# Mutating a minibinder against an ANTAR domain-containing protein

The target was an ANTAR domain-containing protein from Gordonia alkaliphila, and the sequence used may represent just one domain. The site was a largely helical surface with a short loop, mixing hydrophobic and charged side chains. All structures and binding outcomes here came from computational prediction, and none was measured.

Target sequence: MRGEHVTNPPSGLAAAPGTCSSAEPAEPADAMDADEVARRRATIERVKGALMFAYRLTPQQAFDLLVWRSQESNVKLYALAAAIEARISDVDLPSEARSSFDRIVHGAHEDVQRR

Starting minibinder, 68 residues: MSTEELIGRLFEILSKRDMKDRANREEAKALVRELKRRGASREDLAERERKAPNLARIYFRLAWESVQ

Predicted complex (target, then binder):
């Protein structure tokens, strides 16, 4: 048994796409409900995972890259991540990369069973 | 200031400074702008880019592509 401690804080998203589209004026941050916060955090985390793979980055480095792009384009962080996620499937994987992922997916249970 | 010194300064910034800070991003872009004004190509910086940490290489590509 290993790594059972929870280190994931609740999602803290910089952008709130559902909130901005409500046609309300730029109000002080109304609290998004917890489910929307979590969904936006999940979107950002999935994109960080893709960037970690594509660029061999740590989670913090992938986040820093998203922040750079968000600030340079004046696009909210969540909105940028959602736009990237919408295009991830457009990227073709070379067959060698796909085979490597297949081996990882099909064998990962063995690493867990070893301890 | 030589072209080699500009290249060295650029990769020092990209490798060692916090790129969430706009001032650092603007300094990096200013260096890229000057390098391009001098006629440097992406290939002229390739050796230094290859030696840079992974994140700095990504930042370099972003800065290079962001400057006309």
């Amino acid at each position: 048994m290993r790594g059972e401690h929870v280190t994931n804080p609740p999602s803290g998203l910089a952008a709130a796409p559902g909130t901005c589209s409500s046609a309300e004026p730029a109000e002080p941050a109304d609290a998004m409900d917890a489910d929307e916060v979590a969904r936006r955090r999940a979107t950002i985390e999935r994109v960080k995972g893709a960037l970690m793979f594509a660029y061999r980055l740590t989670p913090q480095q992938a986040f820093d890259l998203l922040v750079w792009r968000s600030q340079e384009s004046n696009v909210k962080l969540y909105a940028l991540a959602a736009a990237i996620e919408a295009r991830i499937s457009d990227v073709d994987l070379p067959s060698e990369a796909r085979s490597s992922f297949d081996r990882i997916v099909h064998g990962a249970h063995e690493d867990v069973q070893r301890r | 200031m030589s072209t080699e010194e500009l290249i060295g300064r650029l990769f020092e910034i990209l490798s060692k400074r916090d790129m969430k800070d706009r001032a650092n991003r603007e300094e990096a872009k200013a260096l890229v702008r000057e390098l391009k004004r001098r006629g440097a190509s992406r290939e002229d910086l390739a050796e230094r880019e290859r030696k840079a940490p992974n994140l700095a290489r990504i930042y370099f590509r972003l800065a290079w592509e962001s400057v006309q």

In the starting model, the binder's fourth helix lay against the target's Tyr55, Leu57, Leu65 and Trp68. A binder loop and the second helix reached the target's Asp64, Val67, Gln71 and Glu72, and also touched Trp68. Each variant carried one binder mutation, made on the running best and compared with it.

## p.Lys20Arg

With p.Lys20Arg, predicted binding was essentially unchanged. The binder's loop residue Lys20 formed a salt bridge with the target's Asp64 and rested against Val67, and arginine did both as well. One long, positive side chain apparently served as well as the other. The starting design remained the running best.

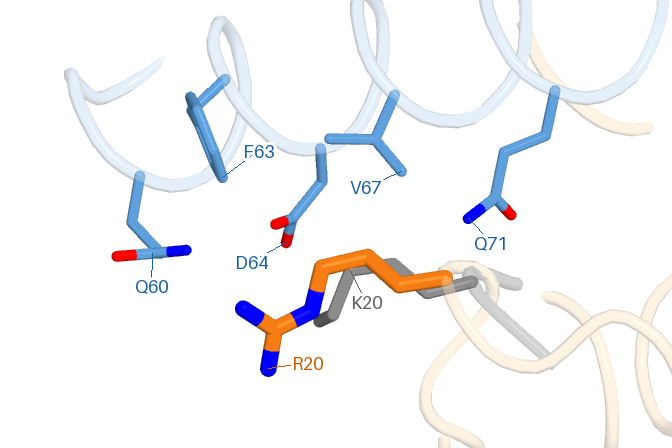
The p.Lys20Arg site, with the old side chain in gray, the new one in orange, and target residues including Asp64 and Val67 in blue. The close-ups each come from a single predicted structure, whose polar contacts are dashed; some don't hold up in repeat predictions, and the text doesn't count them.

## p.Leu62Ile

The p.Leu62Ile variant was a poorer predicted binder and was dropped. Leu62, on the binder's fourth helix, had lain against the target's Trp68 and Arg69, but the isoleucine variant could not be placed with confidence. Isoleucine branches closer to the backbone, which may have suited the helix or its packing less well.

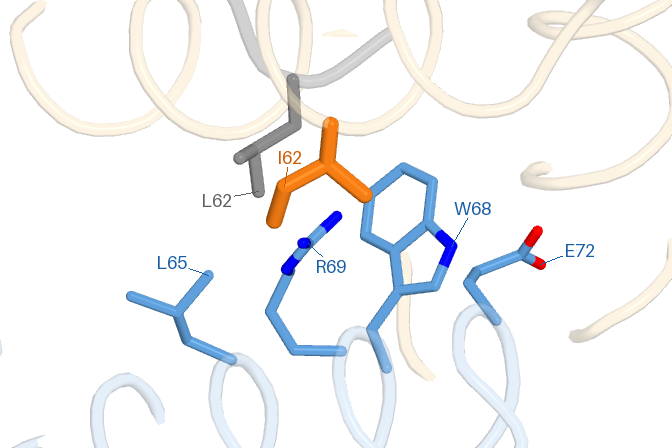
Close-up of p.Leu62Ile with the target's Leu65, Trp68, Arg69 and Glu72.

## p.Arg25Met

The p.Arg25Met mutation was predicted to diminish binding. From the binder's second helix, Arg25 had touched the target's Trp68, hydrogen-bonded to Gln71 and paired with Glu72. No reliable complex emerged with methionine, which offers a long nonpolar chain but neither the charge nor the hydrogen-bond donors. Those probably mattered, and arginine stayed.

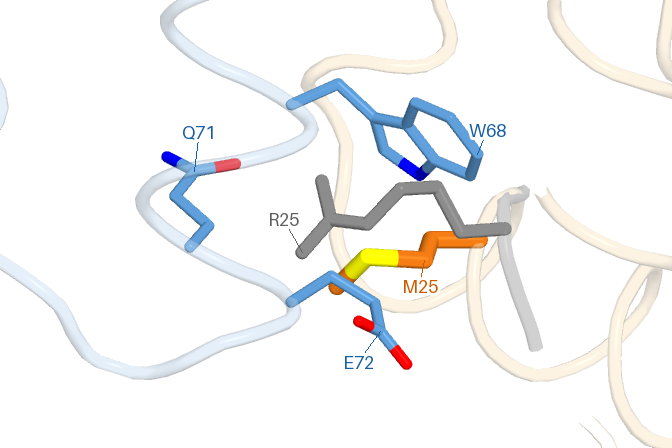
The p.Arg25Met site beside the target's Trp68, Gln71 and Glu72.

## p.Ile58Ala

The p.Ile58Ala variant was predicted to bind more tightly and became the running best. On the binder's fourth helix, Ile58 had contacted the target's Tyr55, Leu57 and Leu65, whereas alanine reached only Tyr55 and Leu65. The binder also lost Lys20's salt bridge to the target's Asp64 and Asn54's hydrogen bond to the target's Tyr55 backbone. These losses do not explain the gain; perhaps a small, helix-favoring residue let the helix settle more comfortably.

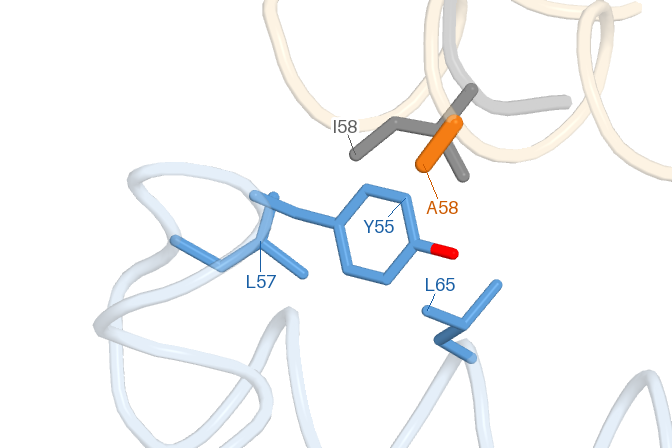
Close-up of p.Ile58Ala with the target's Tyr55, Leu57 and Leu65.

## p.Asn54Tyr

Introducing p.Asn54Tyr gave a poorer predicted binder, which was set aside. Asn54, on the binder's fourth helix, had sat against the target's loop residue Arg56 and hydrogen-bonded to its backbone. With tyrosine, the binding arrangement was uncertain. A bulky ring probably could not reproduce the short amide's close approach to the backbone.

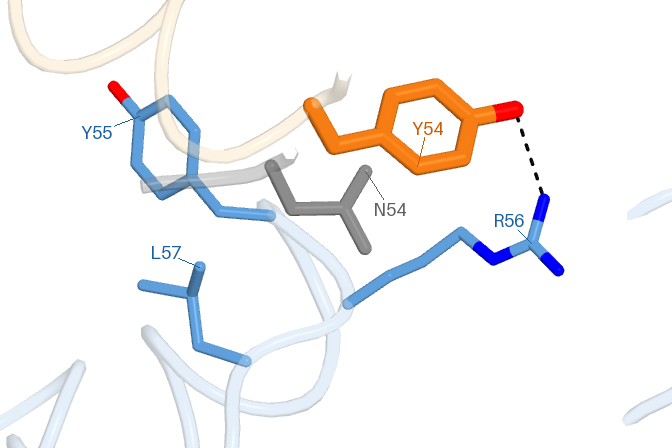
The p.Asn54Tyr site near the target's Tyr55, Arg56 and Leu57.

## p.Leu55Tyr

The p.Leu55Tyr variant was predicted to bind more weakly and was not kept. The binder's Leu55, in the fourth helix, had touched the target's Leu57 and Gln61; tyrosine retained only Gln61. Elsewhere, the binder's Arg25 lost its salt bridge to the target's Glu72, and Asn54 its hydrogen bond to the target's Arg56.

The binder's Lys20 and Ala63 gained contact with the target's Asp64 and Trp68, respectively, but its Asp18 came near the like-charged Asp64. The larger ring seemed to have shifted the whole interface.

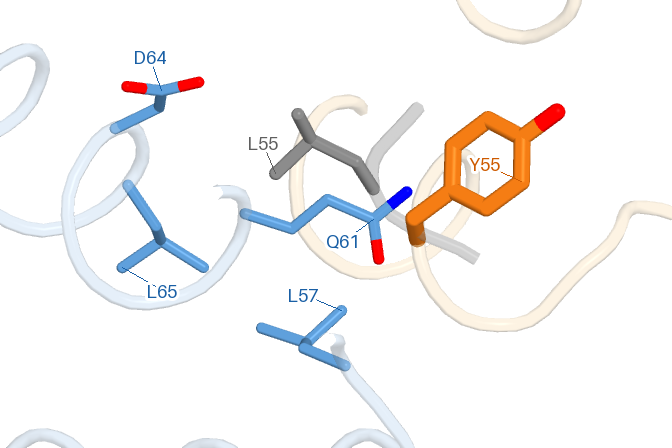
Close-up of p.Leu55Tyr with the target's Leu57, Gln61, Asp64 and Leu65.

## p.Lys20His

The p.Lys20His mutation was predicted to boost binding and joined p.Ile58Ala in the running best. In this background, the binder's Lys20 touched only the target's Val67. Histidine kept that contact, added Asp64 and Gln71, and hydrogen-bonded to the Asp64 backbone. A compact polar ring apparently fitted this stretch of helix better than a flexible charged chain.

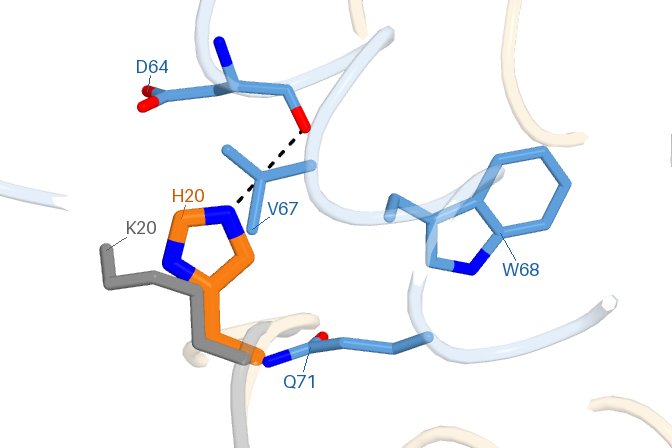
The p.Lys20His site with the target's Asp64, Val67, Trp68 and Gln71.

## p.Leu62Ile in the new background

Made on the updated running best, p.Leu62Ile yielded a much poorer predicted binder and was again discarded. Like leucine, isoleucine contacted the target's Leu65, Trp68 and Arg69, but the binder's His20 lost its hydrogen bond to the target's Asp64 backbone. Together with the earlier attempt, this suggested that shape mattered here beyond hydrophobicity, perhaps by setting how the binder sat.

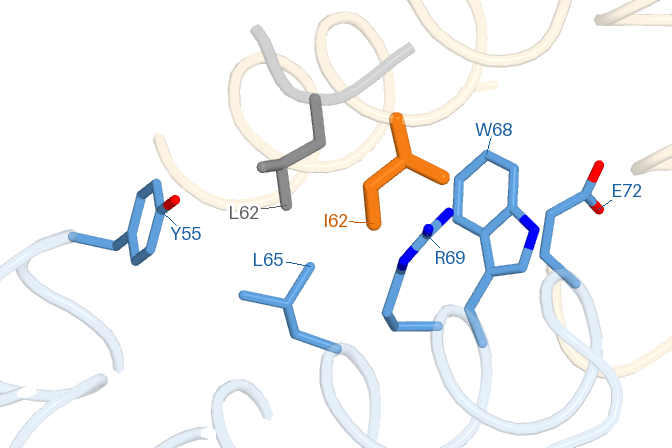
Close-up of p.Leu62Ile with target residues including Leu65, Trp68 and Arg69.

## p.Leu55Glu

With p.Leu55Glu, the design was predicted to bind far more weakly. The binder's Leu55 had nestled against the target's Leu57 and Gln61, while glutamate gave no dependable pose. A carboxylate is costly to bury against nonpolar atoms. Since tyrosine had also fared worse, the position appeared to prefer a medium-sized aliphatic residue, and leucine stayed.

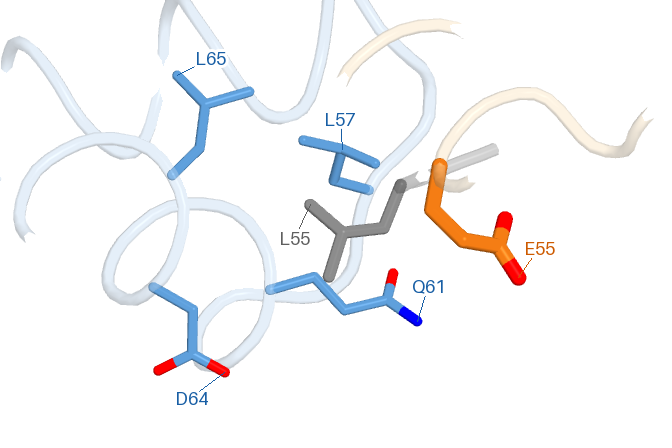
The p.Leu55Glu site near the target's Leu57, Gln61, Asp64 and Leu65.

## p.His20Ile

The p.His20Ile mutation was predicted to diminish binding sharply, so histidine was retained. Isoleucine touched only the target's Val67, giving up the Asp64 backbone hydrogen bond and the packing with Asp64 and Gln71. The binder's Arg25 also stopped packing against the target's Gln71. Across the residues tried at position 20, histidine's advantage seemed to lie in combining a close fit with hydrogen bonding.

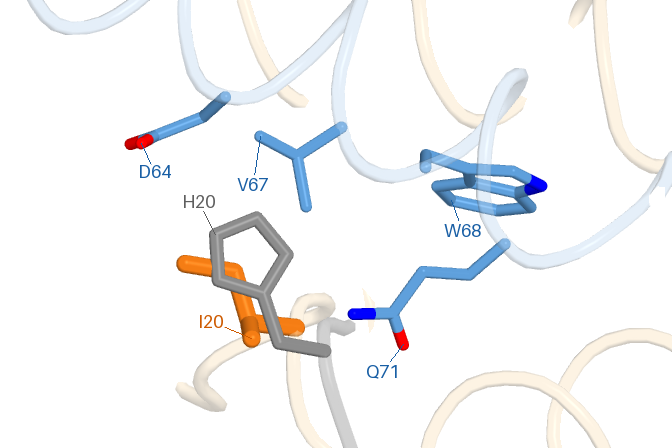
Close-up of p.His20Ile with the target's Asp64, Val67, Trp68 and Gln71.

## p.Lys29Glu

A far poorer predicted binder resulted from p.Lys29Glu, and it went no further. Lys29, on the binder's second helix, had lain against the target's Glu72 in a salt bridge. The glutamate variant had no well-defined placement. Reversing the charge presumably turned attraction into repulsion.

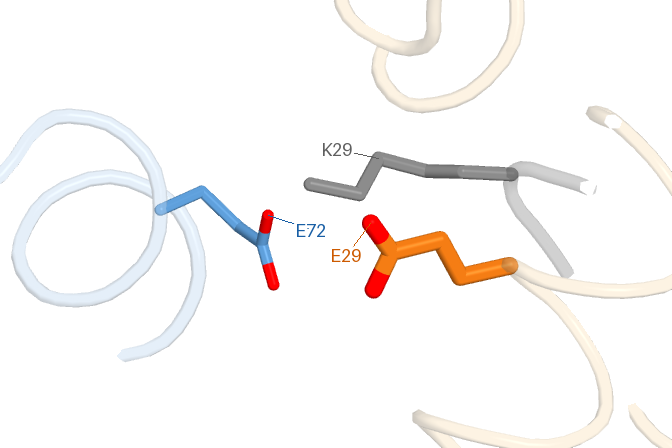
The p.Lys29Glu site and the target's Glu72.

## p.Met19Glu

The p.Met19Glu variant was predicted to bind much more weakly and was rejected. The binder's loop residue Met19 had only grazed the target's Trp68 and Gln71, yet glutamate left the complex without a convincing pose. Such light contact hardly explains the drop. An extra negative charge may have been unwelcome at this acidic site, or methionine may have supported the loop.

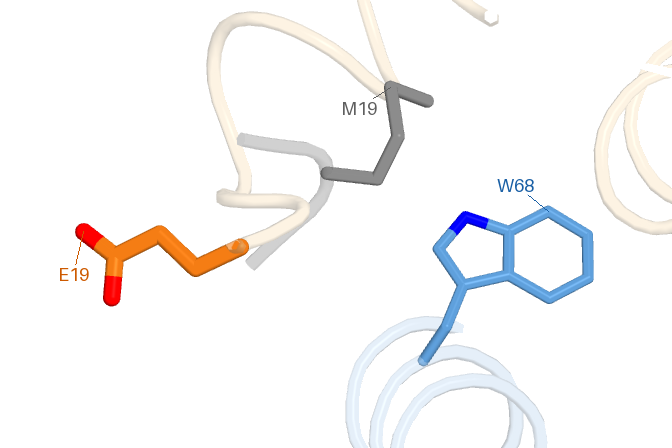
The p.Met19Glu variant laid onto the earlier design's pose, with the target's Trp68.

## p.Tyr59Glu

Predicted binding was greatly diminished by p.Tyr59Glu, which was not carried forward. From the binder's fourth helix, Tyr59 had spanned the target's Leu65 and Trp68. No trustworthy arrangement was found with glutamate. Replacing a broad ring with a charged group probably spoiled the packing against these hydrophobic residues.

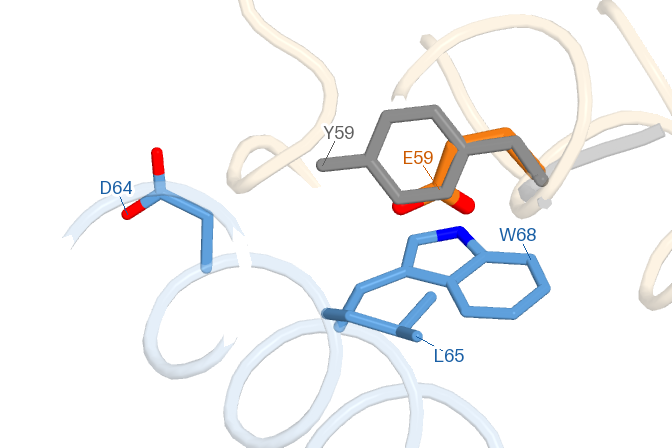
The p.Tyr59Glu variant superimposed on the earlier design's pose, with the target's Asp64, Leu65 and Trp68.

## p.Arg61Gln

The p.Arg61Gln variant was a much poorer predicted binder, so arginine remained. The binder's Arg61, in the fourth helix, had merely brushed the target's Tyr55, but with glutamine the pose became uncertain. The contacts offer little explanation. Arginine may have contributed through its charge or by stabilizing the binder itself.

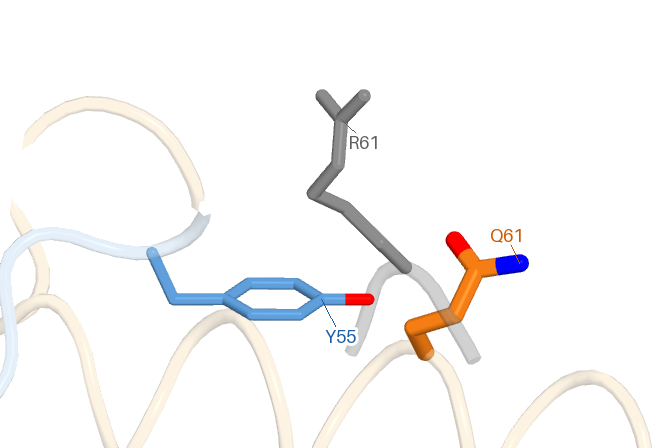
Close-up of p.Arg61Gln with the target's Tyr55.

## p.Glu26Arg

With p.Glu26Arg, the design was predicted to bind more tightly, making it the new running best. Glu26, on the binder's second helix, had sat close to the like-charged Glu72 of the target. Arginine made no persistent target contact, so the benefit plausibly came from relieving repulsion. The binder's Met19 also gained packing against the target's Trp68, as did its Leu55 against the target's Leu65.

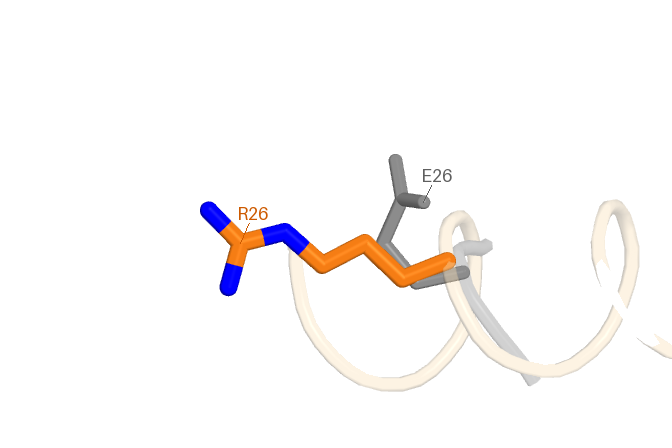
The p.Glu26Arg site, with no target residue close enough to be drawn.

## p.Lys51Gln

The p.Lys51Gln mutation left predicted binding about the same. Neither lysine nor glutamine at this position on the binder's third helix made a lasting contact with the target, which probably explained the indifference. The running best kept Lys51.

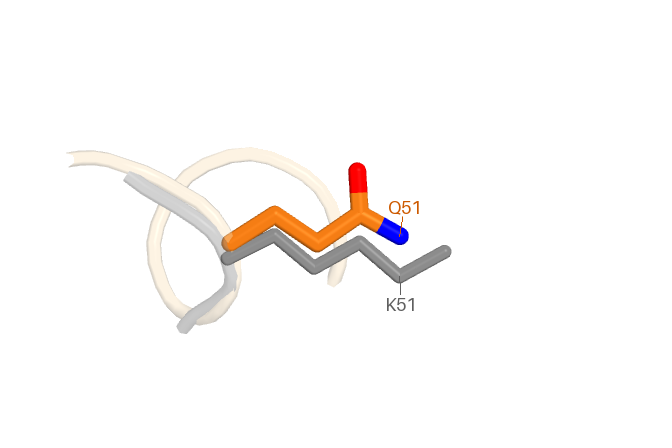
Close-up of p.Lys51Gln, where no target residue lies near enough to appear.

## p.Ala63Met

The p.Ala63Met variant was a better predicted binder and took over as the running best. Both alanine and methionine, on the binder's fourth helix, contacted the target's Trp68. The partner was unchanged, but the longer, flexible side chain may have covered more of the indole ring, a surface well suited to methionine's polarizable sulfur.

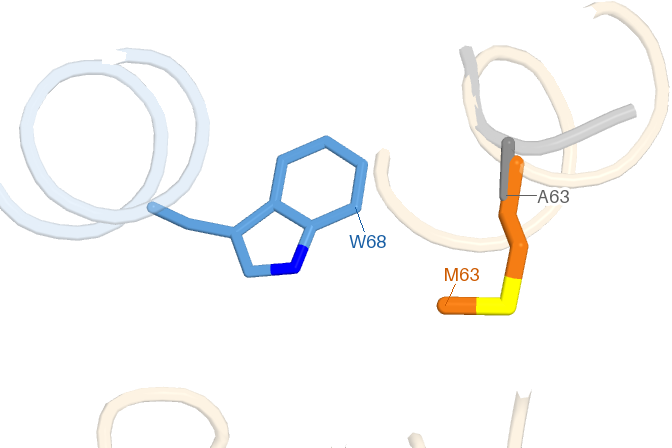
The p.Ala63Met site against the target's Trp68.

## p.Tyr59Trp

The p.Tyr59Trp mutation was predicted to diminish binding severely and was abandoned. The binder's Tyr59 had rested on the target's Leu65 and Trp68, whereas the tryptophan variant could not be positioned reliably. Aromatic character alone was evidently insufficient, and the larger double ring may not have fitted the available space.

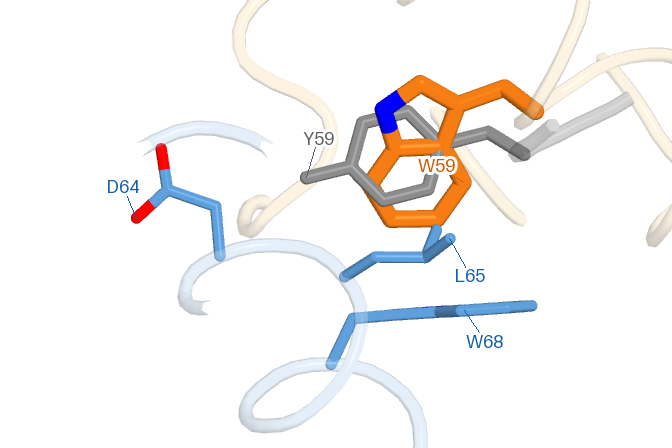
Close-up of p.Tyr59Trp with the target's Asp64, Leu65 and Trp68.

## p.Tyr59Phe

The p.Tyr59Phe variant was predicted to bind more weakly, and tyrosine stayed. Phenylalanine preserved the contacts with the target's Leu65 and Trp68, so these do not explain the loss. Alongside the glutamate and tryptophan results, this suggested that both ring size and the hydroxyl mattered, although no hydrogen bond from that hydroxyl to the target was identified.

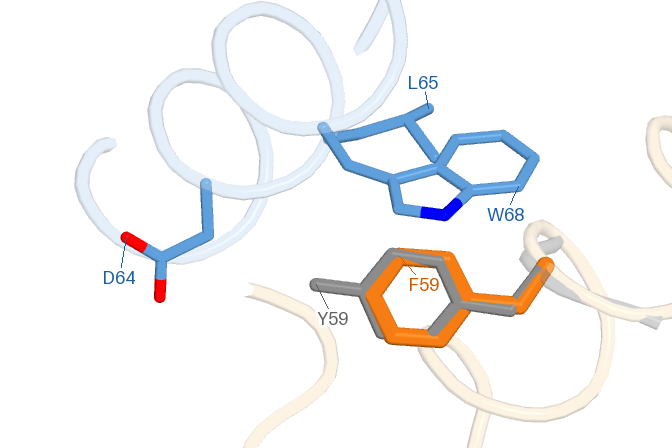
The p.Tyr59Phe site with the target's Asp64, Leu65 and Trp68.

## The final design: p.Lys20His + p.Glu26Arg + p.Ile58Ala + p.Ala63Met

The best design overall carried these four mutations. It was a far better predicted binder than the starting design, and its interface was modelled with confidence.

Final sequence: MSTEELIGRLFEILSKRDMHDRANRREAKALVRELKRRGASREDLAERERKAPNLARAYFRLMWESVQ

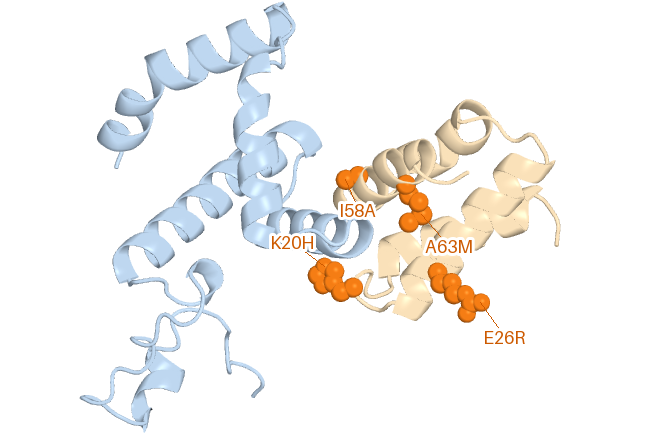
The final complex, with the target in pale blue, the binder in pale orange, and side chains that differ from the start as orange spheres.

## What this target wants from a binder

The predictions favored close hydrophobic packing around the target's Trp68 and Leu65. In the final model, the binder's Met19, His20, Arg25, Tyr59, Leu62 and Met63 gathered around Trp68, while its Leu55, Ala58, Tyr59 and Leu62 covered Leu65. Shape appeared to matter as much as hydrophobicity: the preferred binder residues were leucine at 55 and 62, tyrosine at 59, a small alanine at 58 and a longer methionine at 63.

At the edges, the predictions favored polar groups able to reach the target's backbone, with the binder's His20 bonding to Asp64 and its Asn54 to Arg56. Opposite the target's Glu72, they favored positive charge from the binder's Arg25 and Lys29, with arginine also preferred to glutamate at nearby position 26. The binder's Met19 and Arg61 were worth keeping even where their contacts looked slight.

The predictions disfavored glutamate at binder positions 19, 26, 29, 55 and 59, larger rings at 54, 55 and 59, and isoleucine at 62. They also argued against trading the polar side chains at 20 and 25 for nonpolar ones.